The surface this nanobody covers is a patch of strands and adjoining loops on an L,D-TPase catalytic domain-containing protein. It mixes aromatic rings and prolines, which suit close packing, with polar side chains and exposed backbone that can form hydrogen bonds.

The target sequence: MQAPSTTLLAPLLAIGLSAATALPAQDVPLLSRIFGNASFSSSSSLTTKEKRVEINLTTQQLKAYQGRRLVMQTKISSGKNRGTPTGSFRAGPYKNKEHYSSLYDNAPMPWSIQVTGHIFIHGYSIVPEFPASHGCIRVPISGRNPAKRLFEWLDVGTPIKIAY

The starting nanobody: QVQLQESGGGLEQPGGSLRLSCATSGVLSSLNTVGWYRQAPGKQRELVATFDKLEYTNYADFVEGRFTISRDNAKNTVYLQMNGLRPEDTAVYYCHAWKPVPGSGKFLDYWGQGTQVTVSS

Folding the sequences together gives this model.
């Protein structure tokens, strides 16, 4: 039943979005040259194929992006009474097809992706487009199973932004 | 069983700083997630910051870069450095740890007793 603890490596994410013009030869650390010879992007902006997830608590929608491309969108149901935290998060470290809620009588949480603490994105059989959970972000398993599709696409470490 | 003990709370002026500490009785690096929550009077407990087993940090939006979570695994201690304090930061701050139960898909929650942070106006 149990997934092993994450085997995942979450390497330091290098932010390569701002590329500086390559300087041909430097005998000194690049930091010492910042003020005189500003490093600037060299045209690798098209490498922004990093994954990210945006969750809009006002519209009750989740959008998954890779670079600028919208990969999928699905309705959600978040925590009632503003029970879902807002902010910037990263997926994981727990990501597993099966999880059982420690707070709610071991309720099953299929296709679980940890957001922070015990707040998860997970599959659910009935997802109204209004906040109805205790804090987690419920995603449909019906239809084309967006919970499974999201789970299979998303990597541990993927940025998640949650806002109204 | 993990025991958590917070310290470092107190009274501060707006714009001031405090450093909260949370001593843990277990091996800190084995926990899935450690973090800080806060609860102001009449409000629900809300997340402030987390530090997870993969060394990622997460912060609530209201932190706005003012707080930094960190840990010292050798001392089994988690910290919250709080800068730029505002009156709305007044709350009881709780340390939290989340530990997996091996092989079960389940976790155990551990909470400290809380430490009061008060920011006057």
């Amino acid at each position: 039943m149990q997934a092993p603890s994450t085997t995942l490596l979450a390497p330091l994410l290098a932010i390569g979005l701002s590329a500086a013009t390559a300087l041909p030869a430097q005998d000194v650390p690049l930091l010492s040259r910042i003020f005189g010879n500003a490093s600037f992007s060299s045209s690798s902006s098209l490498t922004t194929k990093e994954k990210r997830v945006e969750i809009n608590l006002t519209t009750q929608q989740l959008k998954a992006y890779q670079g600028r491309r919208l990969v999928m969108q699905t309705k959600i149901s978040s925590g009632k009474n503003r029970g879902t935290p807002t902010g910037s998060f990263r997926a994981g470290p727990y990501k597993n097809k099966e999880h059982y809620s420690s707070l709610y009588d071991n309720a099953p949480m299929p296709w679980s992706i940890q957001v922070t603490g015990h707040i998860f994105i997970h599959g659910y059989s009935i997802v109204p487009e209004f906040p109805a959970s205790h804090g987690c972000i419920r995603v449909p398993i019906s239809g084309r199973n967006p919970a499974k599709r999201l789970f299979e696409w998303l990597d541990v470490g993927t940025p998640i932004k949650i806002a109204y | 069983q993990v025991q958590l003990q917070e310290s470092g709370g107190g009274l501060e002026q707006p714009g001031g700083s405090l450093r909260l500490s949370c001593a843990t009785s277990g091996v800190l690096s084995s926990l899935n997630t450690v973090g800080w929550y806060r609860q102001a009077p009449g409000k629900q407990r809300e997340l402030v910051a987390t530090f997870d087993k993969l060394e990622y940090t997460n912060y609530a939006d209201f932190v706005e870069g003012r707080f930094t979570i960190s840990r010292d695994n050798a001392k089994n201690t988690v910290y919250l450095q709080m800068n730029g304090l505002r009156p709305e930061d007044t709350a009881v701050y709780y340390c939290h740890a989340w530990k997996p139960v091996p092989g079960s898909g389940k976790f155990l929650d551990y909470w400290g007793q809380g430490t009061q942070v008060t920011v006057s106006s």

Residues are numbered sequentially along each chain, with no antibody numbering scheme. All structures and binding effects here are computed rather than measured, so they may be mistaken. In each round, a script makes a substitution in the incumbent, the best design so far.

Q: In round 1, binder Gly105 in CDR3 uses its backbone to hydrogen-bond with target His99 and the backbone of target Tyr100. Does G105V reduce the binder's predicted affinity?

A: Yes, predicted affinity seems to decrease, and the starting design stays. The variant has no reliable pose. Valine may resist a backbone shape that glycine adopts easily.

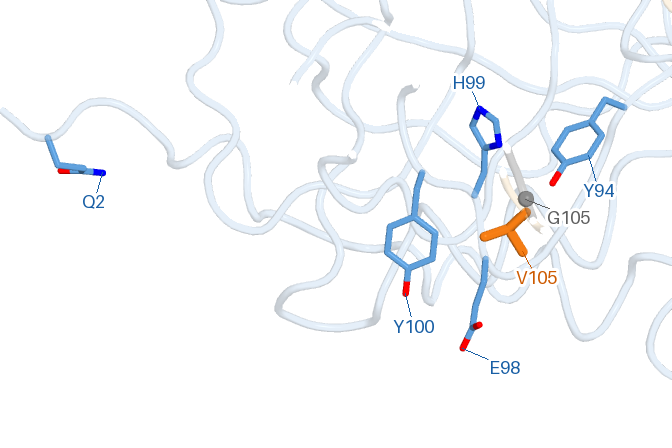
G105V near target Tyr94, Glu98, His99 and Tyr100, with the old side chain in gray, the new one in orange and target residues in blue. Dashes in these pictures mark polar contacts in a single prediction; the text follows the consensus of the predictions, so the two can differ.

Q: Round 2 returns to binder Gly105 and its backbone bonds to target His99 and Tyr100. Does G105T leave modelled binding intact?

A: No, it is predicted to impair binding and is dropped. Its placement is also uncertain. Threonine is polar but branches next to the backbone as valine does, suggesting a problem of shape.

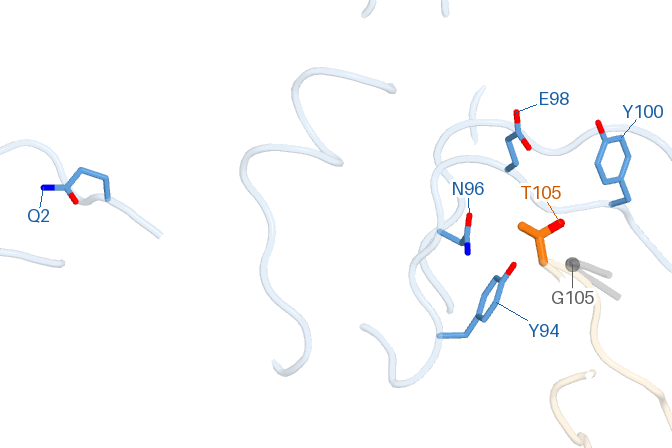
G105T near target Tyr94, Asn96, Glu98 and Tyr100.

Q: In round 3, binder Tyr59 in CDR2 only grazes target Gly87, Ser88 and Phe89. Would Y59G be expected to bind any differently from the incumbent?

A: Yes, more strongly in the prediction, and Y59G is carried forward. Gly59 makes no lasting target contact, but the pose shifts. Binder Tyr37 gains a hydrogen bond to target His118, and binder Asp61 gains one to target Thr86 while losing its packing against Gly87. Binder Asn58 loses its bond to the backbone of target Arg90. The benefit is probably indirect, with removal of the ring letting the binder settle differently.

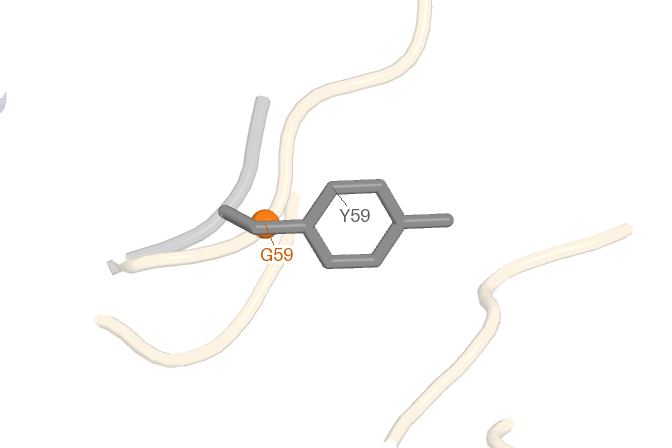
Y59G, with the old binder laid onto the new pose and no target residue close enough to draw.

Q: In round 4, binder Tyr56 in CDR2 lies against target Arg90. Is predicted binding worse or better with Y56E?

A: Much worse, by the prediction, so Tyr56 stays. No trustworthy pose emerges. Glutamate could in principle pair with arginine, but a broad ring for the arginine to lie on seems more useful here than an opposite charge.

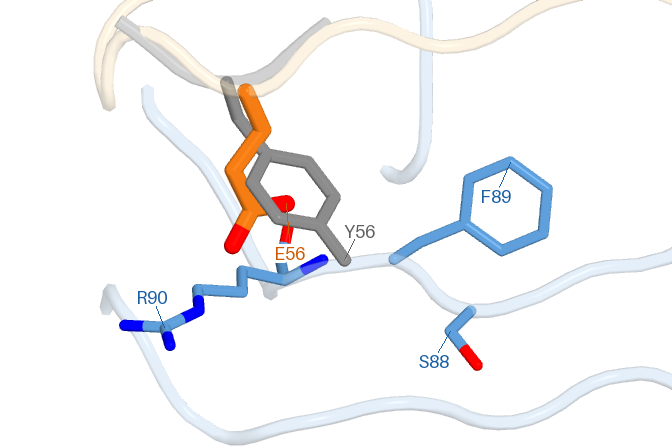
Y56E laid onto the earlier design's pose, near target Ser88, Phe89 and Arg90.

Q: In round 5, binder Pro100 in CDR3 rests against target Tyr94. Does P100M reduce the computed affinity?

A: Yes, computed affinity seems to fall sharply, and the incumbent stands. The variant cannot be placed with confidence. Proline may both fit the aromatic ring and stiffen the loop, a combination that flexible methionine lacks.

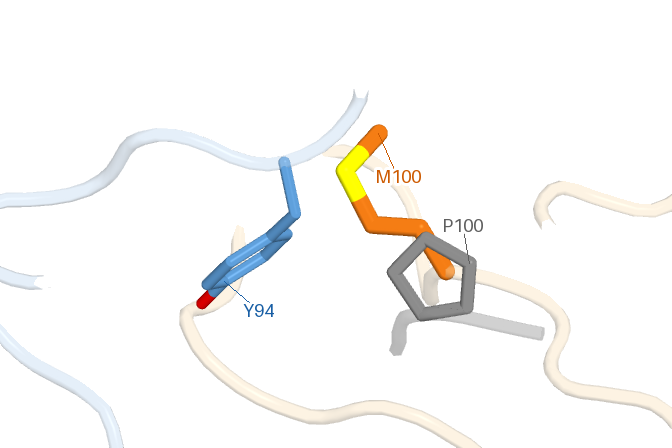
P100M laid onto the earlier design's pose, near target Tyr94.

Q: In round 6, binder Asn32 in CDR1 hydrogen-bonds to target Gln114. Does N32R leave predicted binding intact?

A: No, it severely impairs predicted binding and is discarded. Its contacts are unclear, but arginine is probably too long to reproduce the bond between two neutral amides.

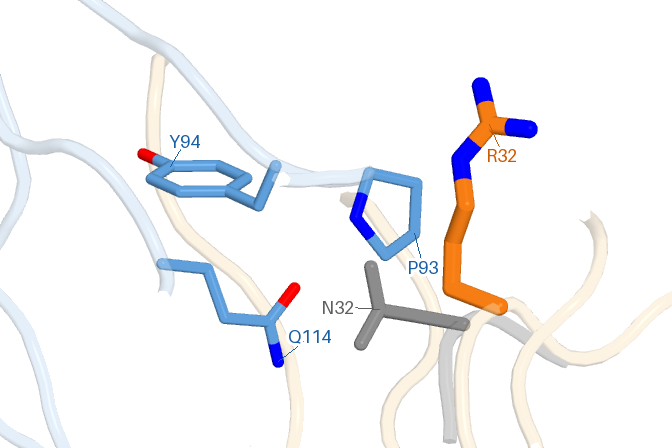
N32R near target Pro93, Tyr94 and Gln114.

Q: In round 7, binder Asp109 in CDR3 hydrogen-bonds to target Ser102. Would D109S change how the nanobody is expected to bind?

A: Yes, it is expected to bind more weakly, and the incumbent holds. The pose is uncertain. Serine can form hydrogen bonds, but may lack the reach or negative charge this position favors.

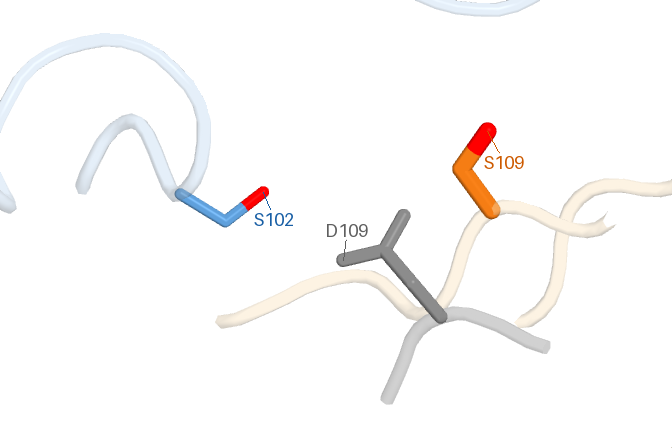
D109S near target Ser102.

Q: In round 8, the incumbent's Asn58 in CDR2 sits against target Phe89 and hydrogen-bonds to target Thr116. Is modelled binding worse or better with N58I?

A: Modelled binding is far worse, so Asn58 remains. There is no dependable structure to inspect. Isoleucine might suit a phenylalanine neighbor, but its side chain cannot hydrogen-bond and its branching may fit poorly.

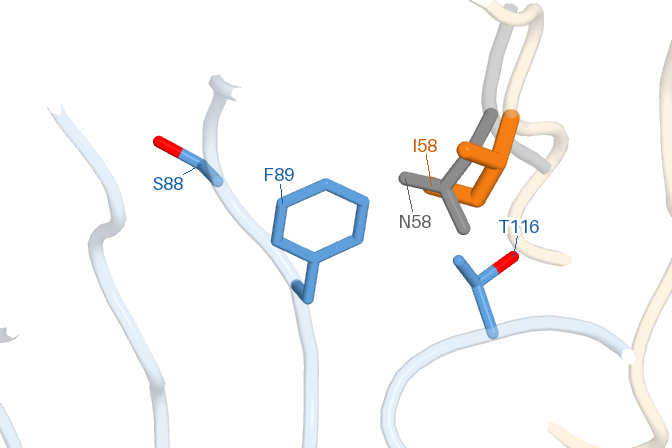
N58I near target Ser88, Phe89 and Thr116.

Q: In round 9, binder Asp52 in CDR2 touches target Pro93. Does D52N reduce predicted affinity?

A: Yes, predicted affinity seems to drop, and the substitution is set aside. No firm pose results, and the old contact does not explain the loss. Asparagine is nearly the same size, so aspartate's charge or hydrogen-bonding pattern may matter.

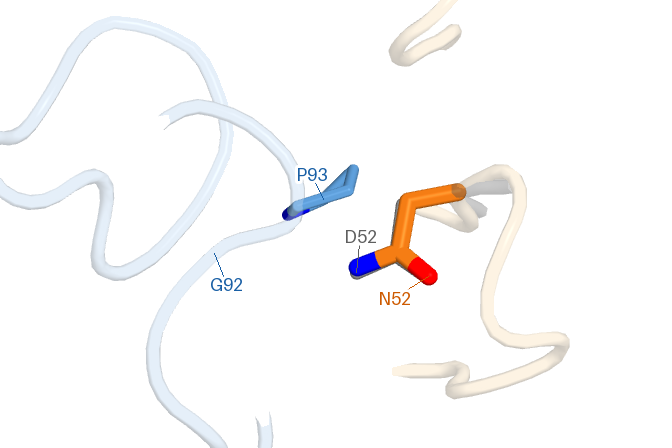
D52N near target Gly92 and Pro93.

Q: Round 10 again concerns binder Asp52, next to target Pro93. Does D52L leave computed binding intact?

A: No, computed binding suffers greatly, and Asp52 is retained. The pose is again unreliable. Leucine removes polarity as well as charge and adds bulk, which may be why it fares worse than asparagine.

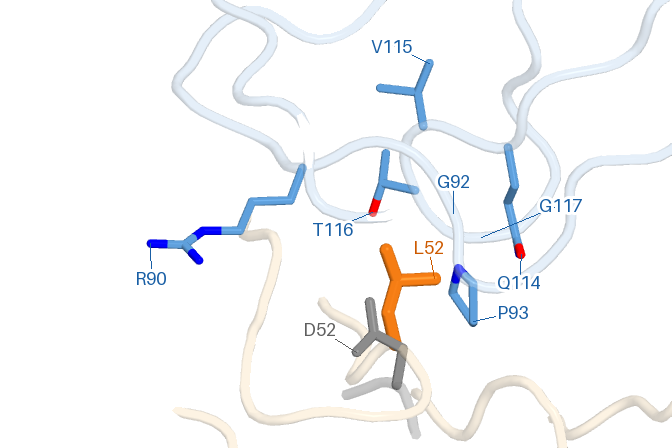
D52L laid onto the earlier design's pose, near target Arg90, Pro93, Gln114 and Thr116.

Q: Round 11 revisits binder Pro100, which leans on target Tyr94. Would P100K be predicted to bind any differently from the incumbent?

A: Yes, far more weakly in the prediction, so proline stays. This variant also lacks a convincing placement. With lysine and methionine both faring badly, the loss of proline's compact, rigid ring is the likely common cause.

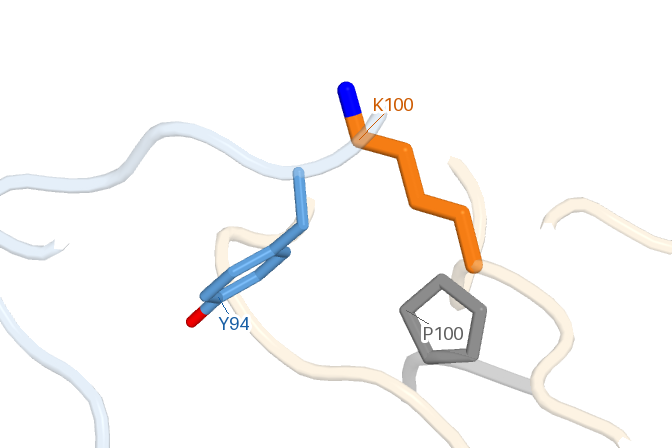
P100K near target Tyr94.

Q: Round 12 returns to binder Asn58, which touches target Phe89 and bonds to target Thr116. Is predicted binding worse or better with N58R?

A: Predicted binding is worse, and the incumbent is unchanged. The new contacts are uncertain. Arginine costs less than isoleucine, perhaps because it remains polar, but both results suggest that a small amide fits better.

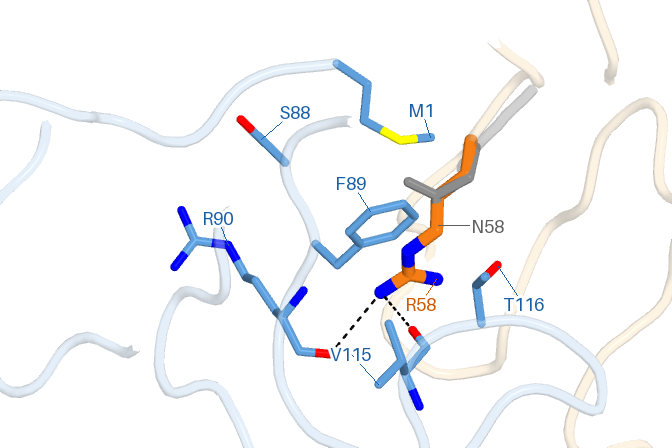
N58R near target Ser88, Phe89, Arg90 and Thr116.

Q: In round 13, binder Phe107 in CDR3 nestles against target Tyr94 and His99. Does F107D reduce the modelled affinity?

A: No, modelled affinity seems to increase greatly, making Y59G+F107D the incumbent. Asp107 hydrogen-bonds to target His99 and Ser102 and presses against Ser101. Further bonds to Ser102 involve the backbone of each partner.

The pose shifts too, bringing binder Asn32, Thr33 and Leu47 against target Pro93, Gly117 and Pro85, respectively. Binder Gly105 loses its bond to target His99, and binder Lys106 leaves target Tyr100. This polar stretch of the target probably suits a small hydrogen-bond acceptor better than a hydrophobic ring.

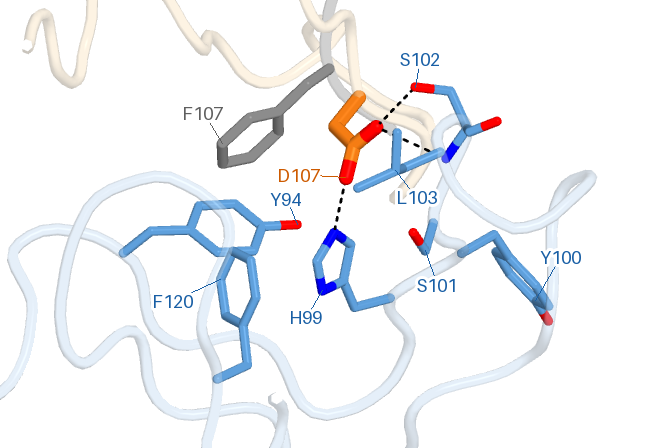
F107D near target Tyr94, His99, Ser101 and Ser102.

Q: In round 14, binder Asp109 still hydrogen-bonds to target Ser102. Does D109E leave predicted binding intact?

A: Yes, and it improves predicted binding, so D109E joins the incumbent. Glu109 bonds to target His118 instead. Binder Trp98 gains packing against target Gly117 as binder His96 loses it. Binder Tyr37 no longer rests on target His118, and the backbone of binder Asp107 gives up its bond to target Ser102.

Glutamate keeps the charge that serine removed and adds reach. With Asp107 already engaging Ser102, the histidine may be a more useful partner, though D109E is untested without F107D.

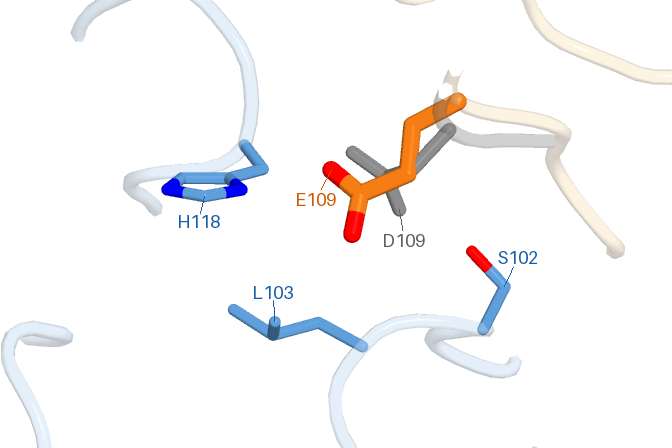
D109E near target Ser102, Leu103 and His118.

Q: In round 15, binder Glu55 in CDR2 has no persistent contact with the target. Would E55D be expected to bind any differently from the incumbent?

A: No, expected binding is essentially the same, and Glu55 stays. Asp55 finds no stable partner either, so shortening this acid probably changes little at the interface.

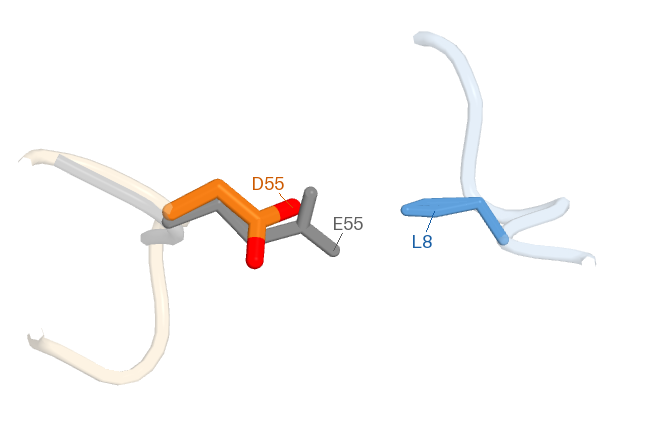
E55D near target Leu8, with the old binder laid onto the new pose.

The best design overall is Y59G+F107D+D109E. It is predicted to bind far better than the starting nanobody, and its interface is modelled with confidence.

The final sequence: QVQLQESGGGLEQPGGSLRLSCATSGVLSSLNTVGWYRQAPGKQRELVATFDKLEYTNGADFVEGRFTISRDNAKNTVYLQMNGLRPEDTAVYYCHAWKPVPGSGKDLEYWGQGTQVTVSS

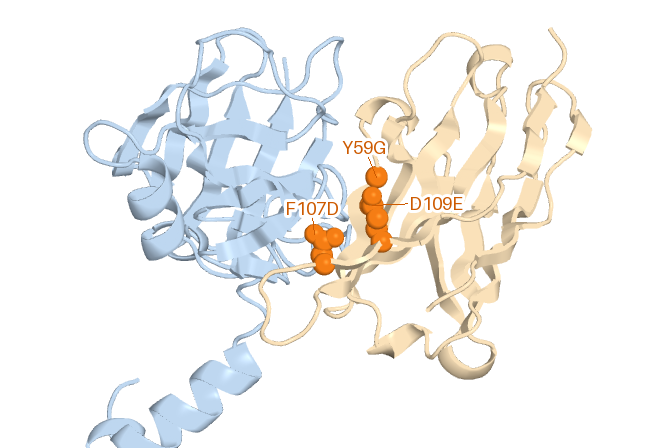
The whole final complex, with the target in pale blue, the binder in pale orange and side chains that differ from the start as orange spheres.

So what does this target want? Along target His99 to Ser102, the predictions favor close hydrogen bonding, with an aspartate at binder position 107 and a glycine at 105 whose backbone pairs with that of target Tyr100. Alongside that aspartate, they favor a glutamate at 109 to reach target His118.

Elsewhere they favor binder Pro100 against target Tyr94, binder Tyr56 against target Arg90, and compact polar side chains at binder Asn32, Asp52 and Asn58, which meet target Gln114, Pro93 and Phe89, respectively. Glycine at binder position 59 appears to help indirectly. Binder Trp98 packs among target Tyr94, His118 and Phe120, and binder Asp61 forms a salt bridge with target Lys161, though neither position is tested here.

The predictions argue against branched residues at binder position 105, long flexible ones at 100, bulkier ones at 32 and 58, an acid in place of the ring at 56, and removing the negative charge at 52 or 109.